The target is a glutathione S-transferase N-terminal domain-containing protein from Neisseriaceae.

Target sequence: MKDFTLYTVPQSRGGMVLWMLEECGADYDTVVLSYDSVKSLDYLAVNPMGKVPALKHRGQVLTESAAIVTYLAEQFPEKNLIPAVGSEERGQYYR

Starting nanobody, numbered sequentially: QVQLVESGGGLVQPGRSLRLSCAASGYTVSNYIMAWYRQAPGKQRELVASIDDYGRLLYADSVKGRFTISRDNGKNTVYLQMNSLKPEDTAVYYCNVVFSPYWGQGTQVTVSS

The two are predicted to dock like this:
Amino acid sequence: MKDFTLYTVPQSRGGMVLWMLEECGADYDTVVLSYDSVKSLDYLAVNPMGKVPALKHRGQVLTESAAIVTYLAEQFPEKNLIPAVGSEERGQYYR
Amino acid sequence: QVQLVESGGGLVQPGRSLRLSCAASGYTVSNYIMAWYRQAPGKQRELVASIDDYGRLLYADSVKGRFTISRDNGKNTVYLQMNSLKPEDTAVYYCNVVFSPYWGQGTQVTVSS
Repeated sequence: MKDFTLYTVPQSRGGMVLWMLEECGADYDTVVLSYDSVKSLDYLAVNPMGKVPALKHRGQVLTESAAIVTYLAEQFPEKNLIPAVGSEERGQYYR
Repeated sequence: QVQLVESGGGLVQPGRSLRLSCAASGYTVSNYIMAWYRQAPGKQRELVASIDDYGRLLYADSVKGRFTISRDNGKNTVYLQMNSLKPEDTAVYYCNVVFSPYWGQGTQVTVSS
């Protein structure tokens, strides 16, 4: 009954989303799929696009790691999160 | 304390219908992706139908047009209407939350002339 669920495979772009969930202090759970499970009807029942990483939040399933990271930043605006995608802009943020 | 109990199985002739029930306690079925699975002897368990928390449905190709999954939130129960049953539908049928590793006893469906 976590607020967010991350669906991912080992050693994938899901690690970026996992890092972002930690930075947000989000209440989340993780489902780690095997590469075979990504193609299964079980996963298609969750995410008809069959892509990982995917983030489920309040019944919505979001894909594409950059879009997910942007969405998470919007859900926690008080955190002033550094954009992870578009890394050439990272050097512009100071604390 | 979470429990899913399958019922409604039986022995039927080809072409007949059965309705399976999955009664849940400790789950609110409308909050989960609920699915019916089946396992024939010597085969891996396979998903046959699912209903997600928004009411979206998914069916395995082998049962499309013959099986209908549905949910009654007031009774906290998920159903599988199985029409036009074939011998190849013979299996133990299980209800579960998608990606849950905890399985009940299931209900036996046997389709035989």

Nothing here is measured in the lab: every structure and every outcome is a computed prediction.

## Round 1: p.Arg56Tyr

Binder Arg56, in CDR2, only grazes the target's Pro48 and Gly59. Tyrosine here ranks lower, so the starting sequence remains the working design. The variant has no reliable docked position. Arginine's charge or flexibility may matter more than its light contacts suggest.

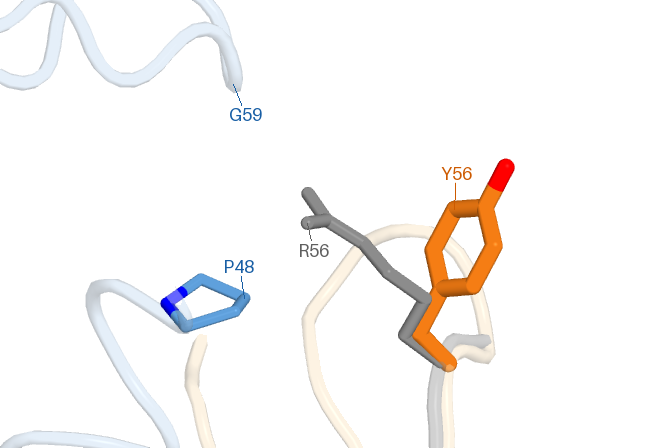
p.Arg56Tyr on the earlier pose near target Pro48 and Gly59, with the old side chain gray, the new one orange and target residues blue. These views use one predicted model apiece and draw its polar contacts as dashes; only those that persist from model to model count as bonds in the text.

## Round 2: p.Tyr54Gly

Tyr54 in CDR2 hydrogen-bonds to the backbone of target Arg58 and rests against Gly59. Predicted binding is about the same with glycine, and the change is not kept. Gly54 makes no lasting contact, suggesting that the ring and its hydrogen bond contribute little overall.

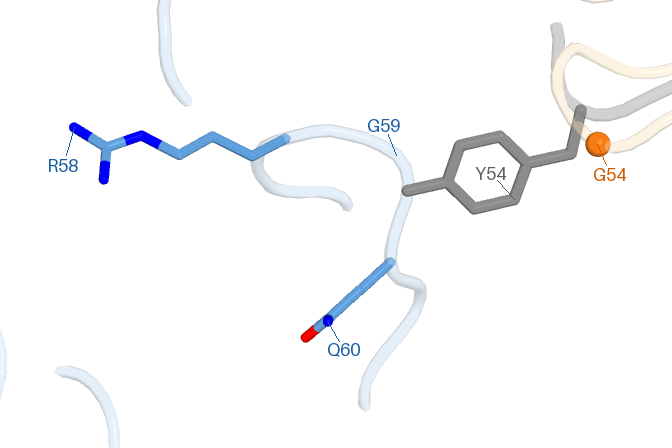
p.Tyr54Gly with target Arg58, Gly59 and Gln60.

## Round 3: p.Asp52Asn

CDR2's Asp52 just brushes target Ala45. Asparagine is predicted to boost binding and enters the working design. It touches Ala45 just as lightly, so the contacts do not explain the gain. Possibly a neutral amide is easier to shield from water than an unpaired charge.

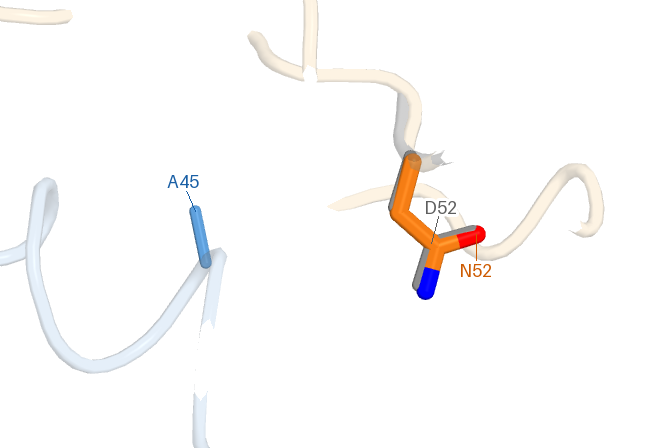
p.Asp52Asn beside target Ala45.

## Round 4: p.Phe99Val

Phe99 in CDR3 nestles among the target's strand residues Tyr7, Val31 and Leu33 and helix residues Asp42, Tyr43 and Val46. The valine variant ranks far lower and is dropped. Its placement becomes uncertain, probably because valine, though hydrophobic, is too short to fill this largely nonpolar pocket.

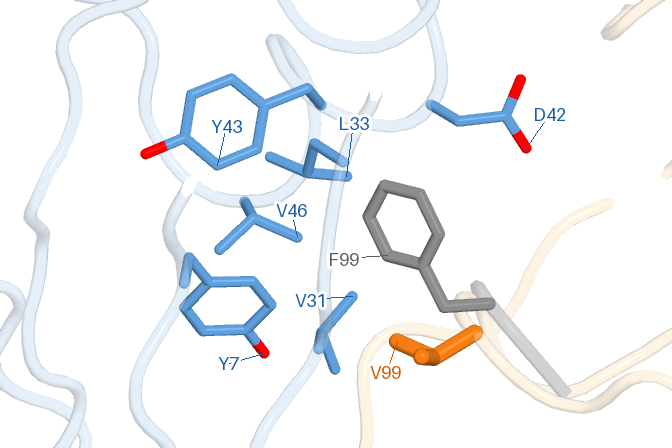
p.Phe99Val on the earlier pose, among target Tyr7, Val31, Leu33, Asp42, Tyr43 and Val46.

## Round 5: p.Tyr32Lys

In CDR1, Tyr32 lies against target Met1. With lysine, predicted binding is weaker, and the working design stands. Lys32 finds no steady partner and the nanobody shifts. Its framework residues Tyr37 and Arg45 gain packing on target Leu41, while Leu47 trades Leu41 for Ala45. Binder Ile33 loses Ala45, and Tyr37 stops packing on Asp42. The ring on Met1 may help fix the binder's orientation.

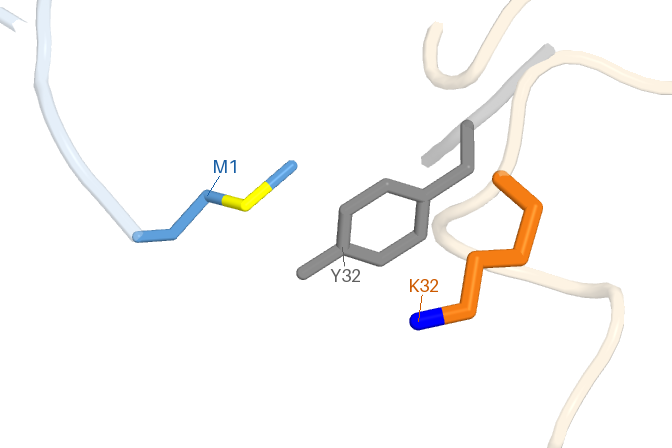
p.Tyr32Lys near target Met1.

## Round 6: p.Asp53Val/p.Tyr54Gly

CDR2's Asp53 forms a salt bridge with target Lys56, while Tyr54 contacts the Arg58 backbone and Gly59. Together the changes rank far lower, and neither is kept. No dependable complex emerges. Since Gly54 alone was tolerated earlier, the likelier cause is valine's inability to pair with the lysine.

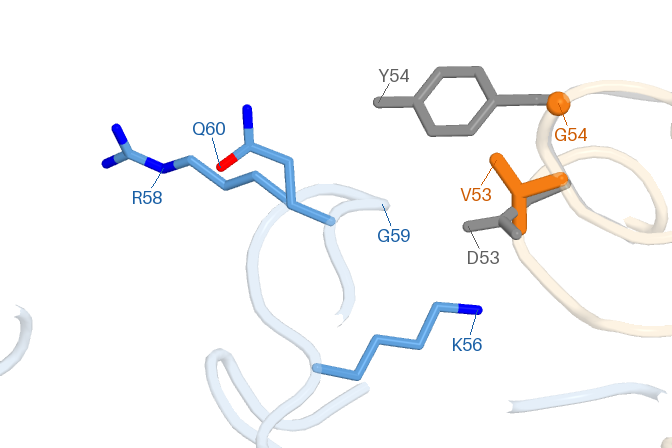
p.Asp53Val/p.Tyr54Gly on the earlier pose, with target Lys56, Arg58, Gly59 and Gln60.

## Round 7: p.Tyr54Gln/p.Phe99Tyr

Binder Tyr54 meets target Arg58 and Gly59, and Phe99 occupies the pocket between strands and helix. The double variant is predicted to bind more tightly and becomes the working design. Gln54 only skims Gly59. Tyr99 keeps the phenylalanine's packing and adds a hydrogen bond to the backbone of target Tyr43. That bond is a plausible source of the gain, but neither change is tested alone.

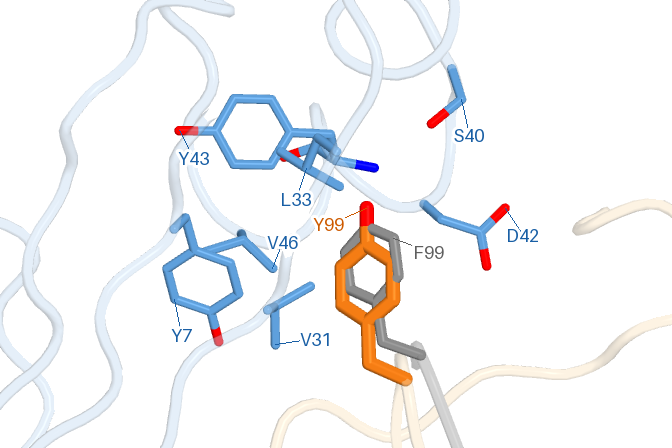
p.Phe99Tyr among target Tyr7, Val31, Leu33, Ser40, Asp42, Tyr43 and Val46.

## Round 8: p.Asp53Ser

Binder Asp53 pairs with target Lys56. Serine is predicted to diminish binding greatly, so aspartate stays. The variant cannot be placed with confidence. A short, neutral hydroxyl appears to be a poor substitute for a carboxylate facing a positive charge.

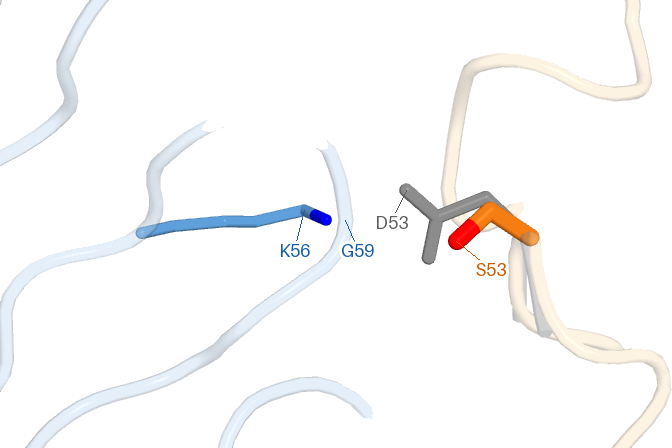
p.Asp53Ser on the earlier pose, near target Lys56 and Gly59.

## Round 9: p.Leu58Trp

Leu58 in CDR2 sits against Leu41 and Leu44 on the target helix. Tryptophan ranks much lower and is set aside. Docking is unresolved, perhaps because the broad, rigid indole cannot fit where the leucines meet.

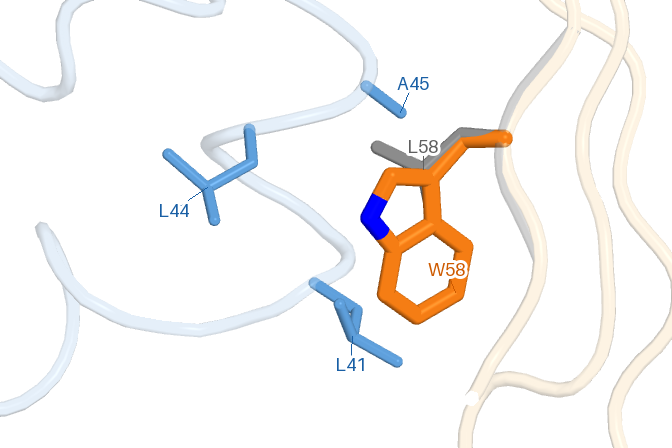
p.Leu58Trp on the earlier pose, with target Leu41, Leu44 and Ala45.

## Round 10: p.Asp53Phe

An aromatic ring replaces the binder carboxylate that pairs with target Lys56. Predicted binding is far weaker, and the change is discarded. There is no trustworthy pose. Although aromatic rings can interact with lysine, this one apparently cannot make up for the salt bridge.

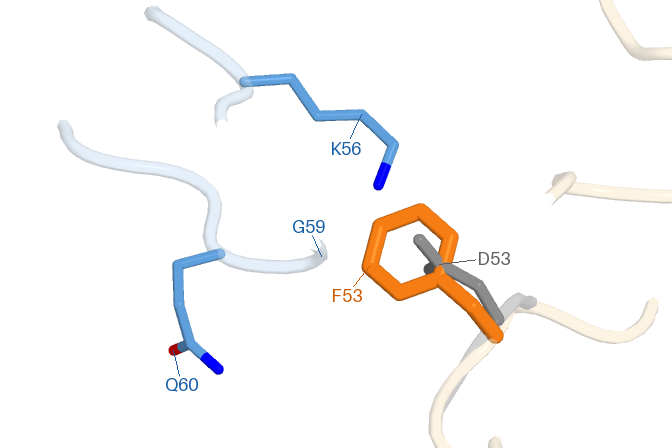
p.Asp53Phe on the earlier pose, with target Lys56, Gly59 and Gln60.

## Round 11: p.Asp53Arg

This change reverses the charge of binder Asp53, the partner of target Lys56. The variant ranks far below the working design and is not kept. It settles into no clear position. Arginine removes the attraction and probably adds repulsion.

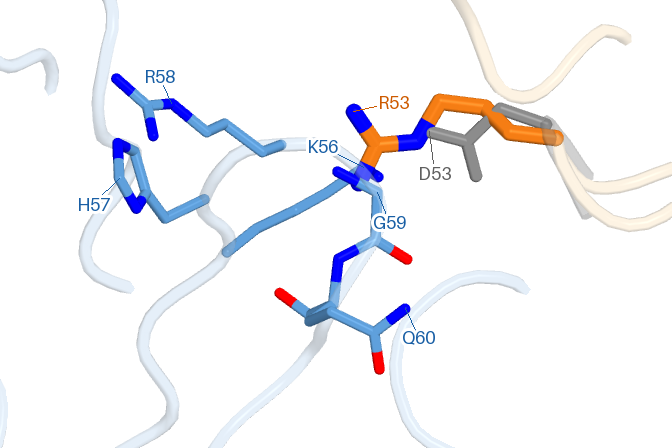
p.Asp53Arg on the earlier pose, with target Lys56, His57, Arg58, Gly59 and Gln60.

## Round 12: p.Leu58Gly/p.Tyr99Ala

Binder Leu58 covers target Leu41 and Leu44, while Tyr99 fills the pocket and bonds to the Tyr43 backbone. The pair is predicted to bind much more weakly, and both are dropped. The complex is poorly defined. Both changes strip away nonpolar surface, though their shares of the loss cannot be separated.

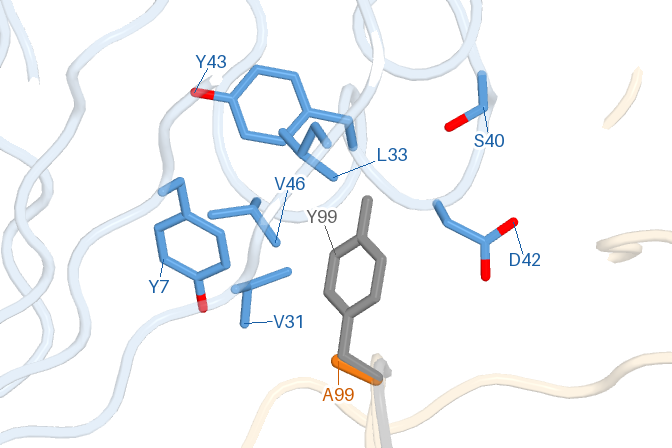
p.Tyr99Ala on the earlier pose, among target Tyr7, Val31, Leu33, Ser40, Asp42, Tyr43 and Val46.

## Round 13: p.Leu58Phe

Phenylalanine replaces the binder leucine that meets target Leu41 and Leu44. It ranks far lower, leaving the working design as it is. As with tryptophan, no convincing pose results. The patch seems to need leucine's size and branched shape as well as its hydrophobicity.

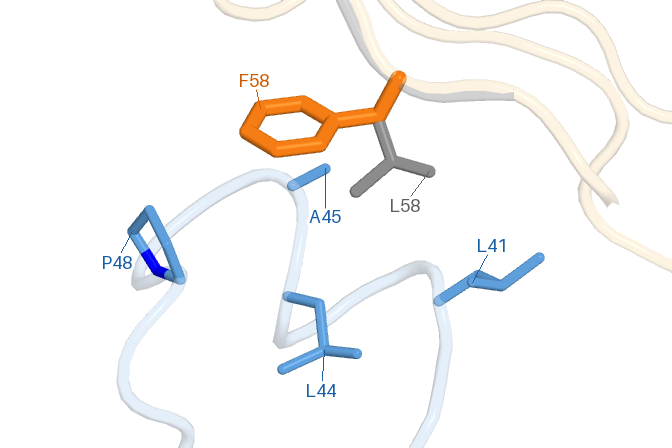
p.Leu58Phe on the earlier pose, with target Leu41, Leu44, Ala45 and Pro48.

## Round 14: p.Asp53Thr/p.Tyr99Phe

Binder Asp53 holds target Lys56, and Tyr99 supplies pocket packing and the bond to Tyr43. Changing both is predicted to diminish binding sharply, so neither is adopted. The binder's placement is unreliable. Earlier designs dock with Phe99, which points to the missing acid as the main cause, although losing the hydroxyl may contribute.

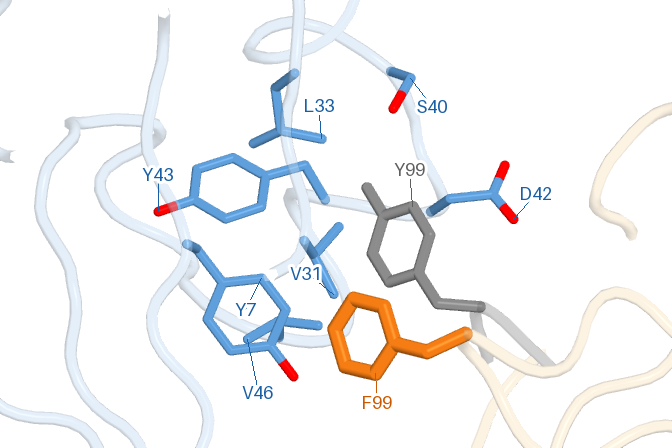
p.Tyr99Phe on the earlier pose, among target Tyr7, Val31, Leu33, Ser40, Asp42, Tyr43 and Val46.

## Round 15: p.Asp53Glu

Binder Asp53, salt-bridged to target Lys56, is lengthened by one carbon. Predicted binding is stronger, and glutamate joins the working design. Glu53 keeps the bridge and also leans on target Gly59. Binder Gln54 gains a hydrogen bond to the Gly59 backbone, while Ile33 loses a contact with Lys56. The extra reach may let CDR2 sit better against the target loop while retaining the charge pair.

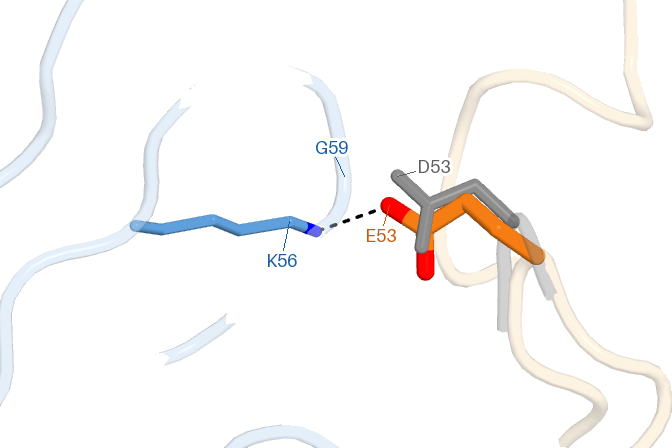
p.Asp53Glu with target Lys56 and Gly59.

## Round 16: p.Thr28Asp

Thr28 in CDR1 has no persistent contact with the target. Aspartate leaves the ranking essentially unchanged and is not carried forward. It makes no steady contact either, so the added charge probably lies too far away to matter.

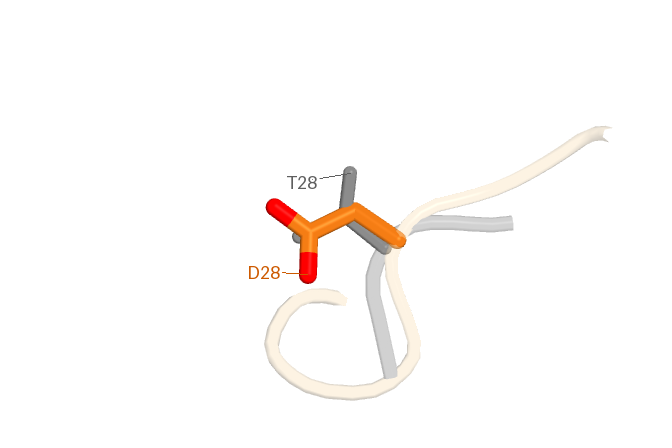
p.Thr28Asp, with no target residue close enough to draw.

## Round 17: p.Tyr27Phe/p.Tyr32Val

In CDR1, Tyr27 makes no regular target contact, while Tyr32 rests on target Met1. This combination ranks far lower and is left out. No well-defined complex forms in the prediction. Losing the ring on Met1 would fit the lysine result, but Phe27 could also disturb the loop, and the two effects are not separated.

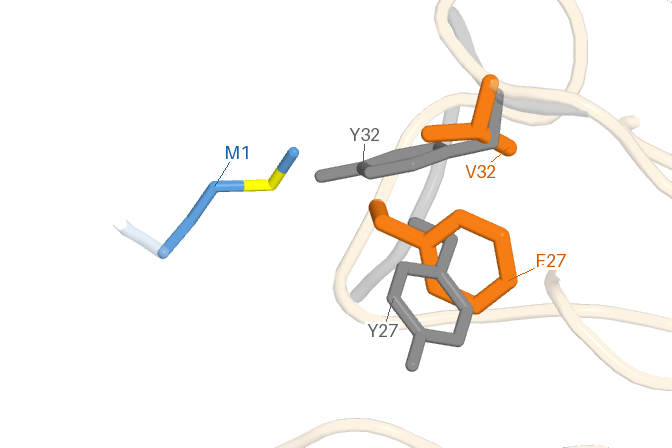
p.Tyr27Phe/p.Tyr32Val on the earlier pose, near target Met1.

## The final design

The best design comes from round 15 and carries p.Asp52Asn/p.Asp53Glu/p.Tyr54Gln/p.Phe99Tyr. It ranks far higher than the start, and its predicted interface is moderately confident.

Final sequence: QVQLVESGGGLVQPGRSLRLSCAASGYTVSNYIMAWYRQAPGKQRELVASINEQGRLLYADSVKGRFTISRDNGKNTVYLQMNSLKPEDTAVYYCNVVYSPYWGQGTQVTVSS

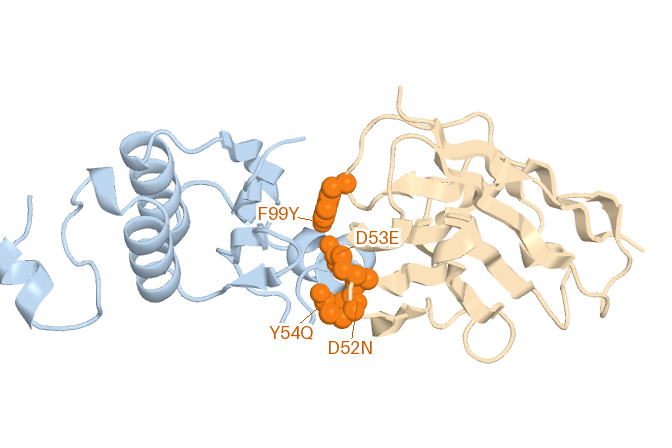
The final complex, with the target pale blue, the binder pale orange and side chains that differ from the start as orange spheres.

## What this target wants

The predictions favor an aromatic ring at binder position 99, filling the pocket lined by target Tyr7, Val31, Leu33, Asp42, Tyr43 and Val46. Tyrosine also reaches the Tyr43 backbone, though its benefit is seen only together with Gln54. Position 53 needs an acid facing target Lys56, preferably glutamate. Position 58 suits leucine against target Leu41 and Leu44.

Around these anchors, the predictions favor keeping binder Tyr32 on target Met1, and binder Arg56, which in the final model bonds to the Ala45 backbone and packs on Pro48. Asparagine is preferred to aspartate at 52, while positions 28 and 54 look tolerant. Binder Ile33, Tyr37, Leu47 and Val98 also contact the target helix, but their alternatives are untested.

The substitutions to avoid, by these predictions, are small side chains at 99, neutral or positive ones at 53, aromatic rings at 58, tyrosine at 56 and loss of the ring at 32.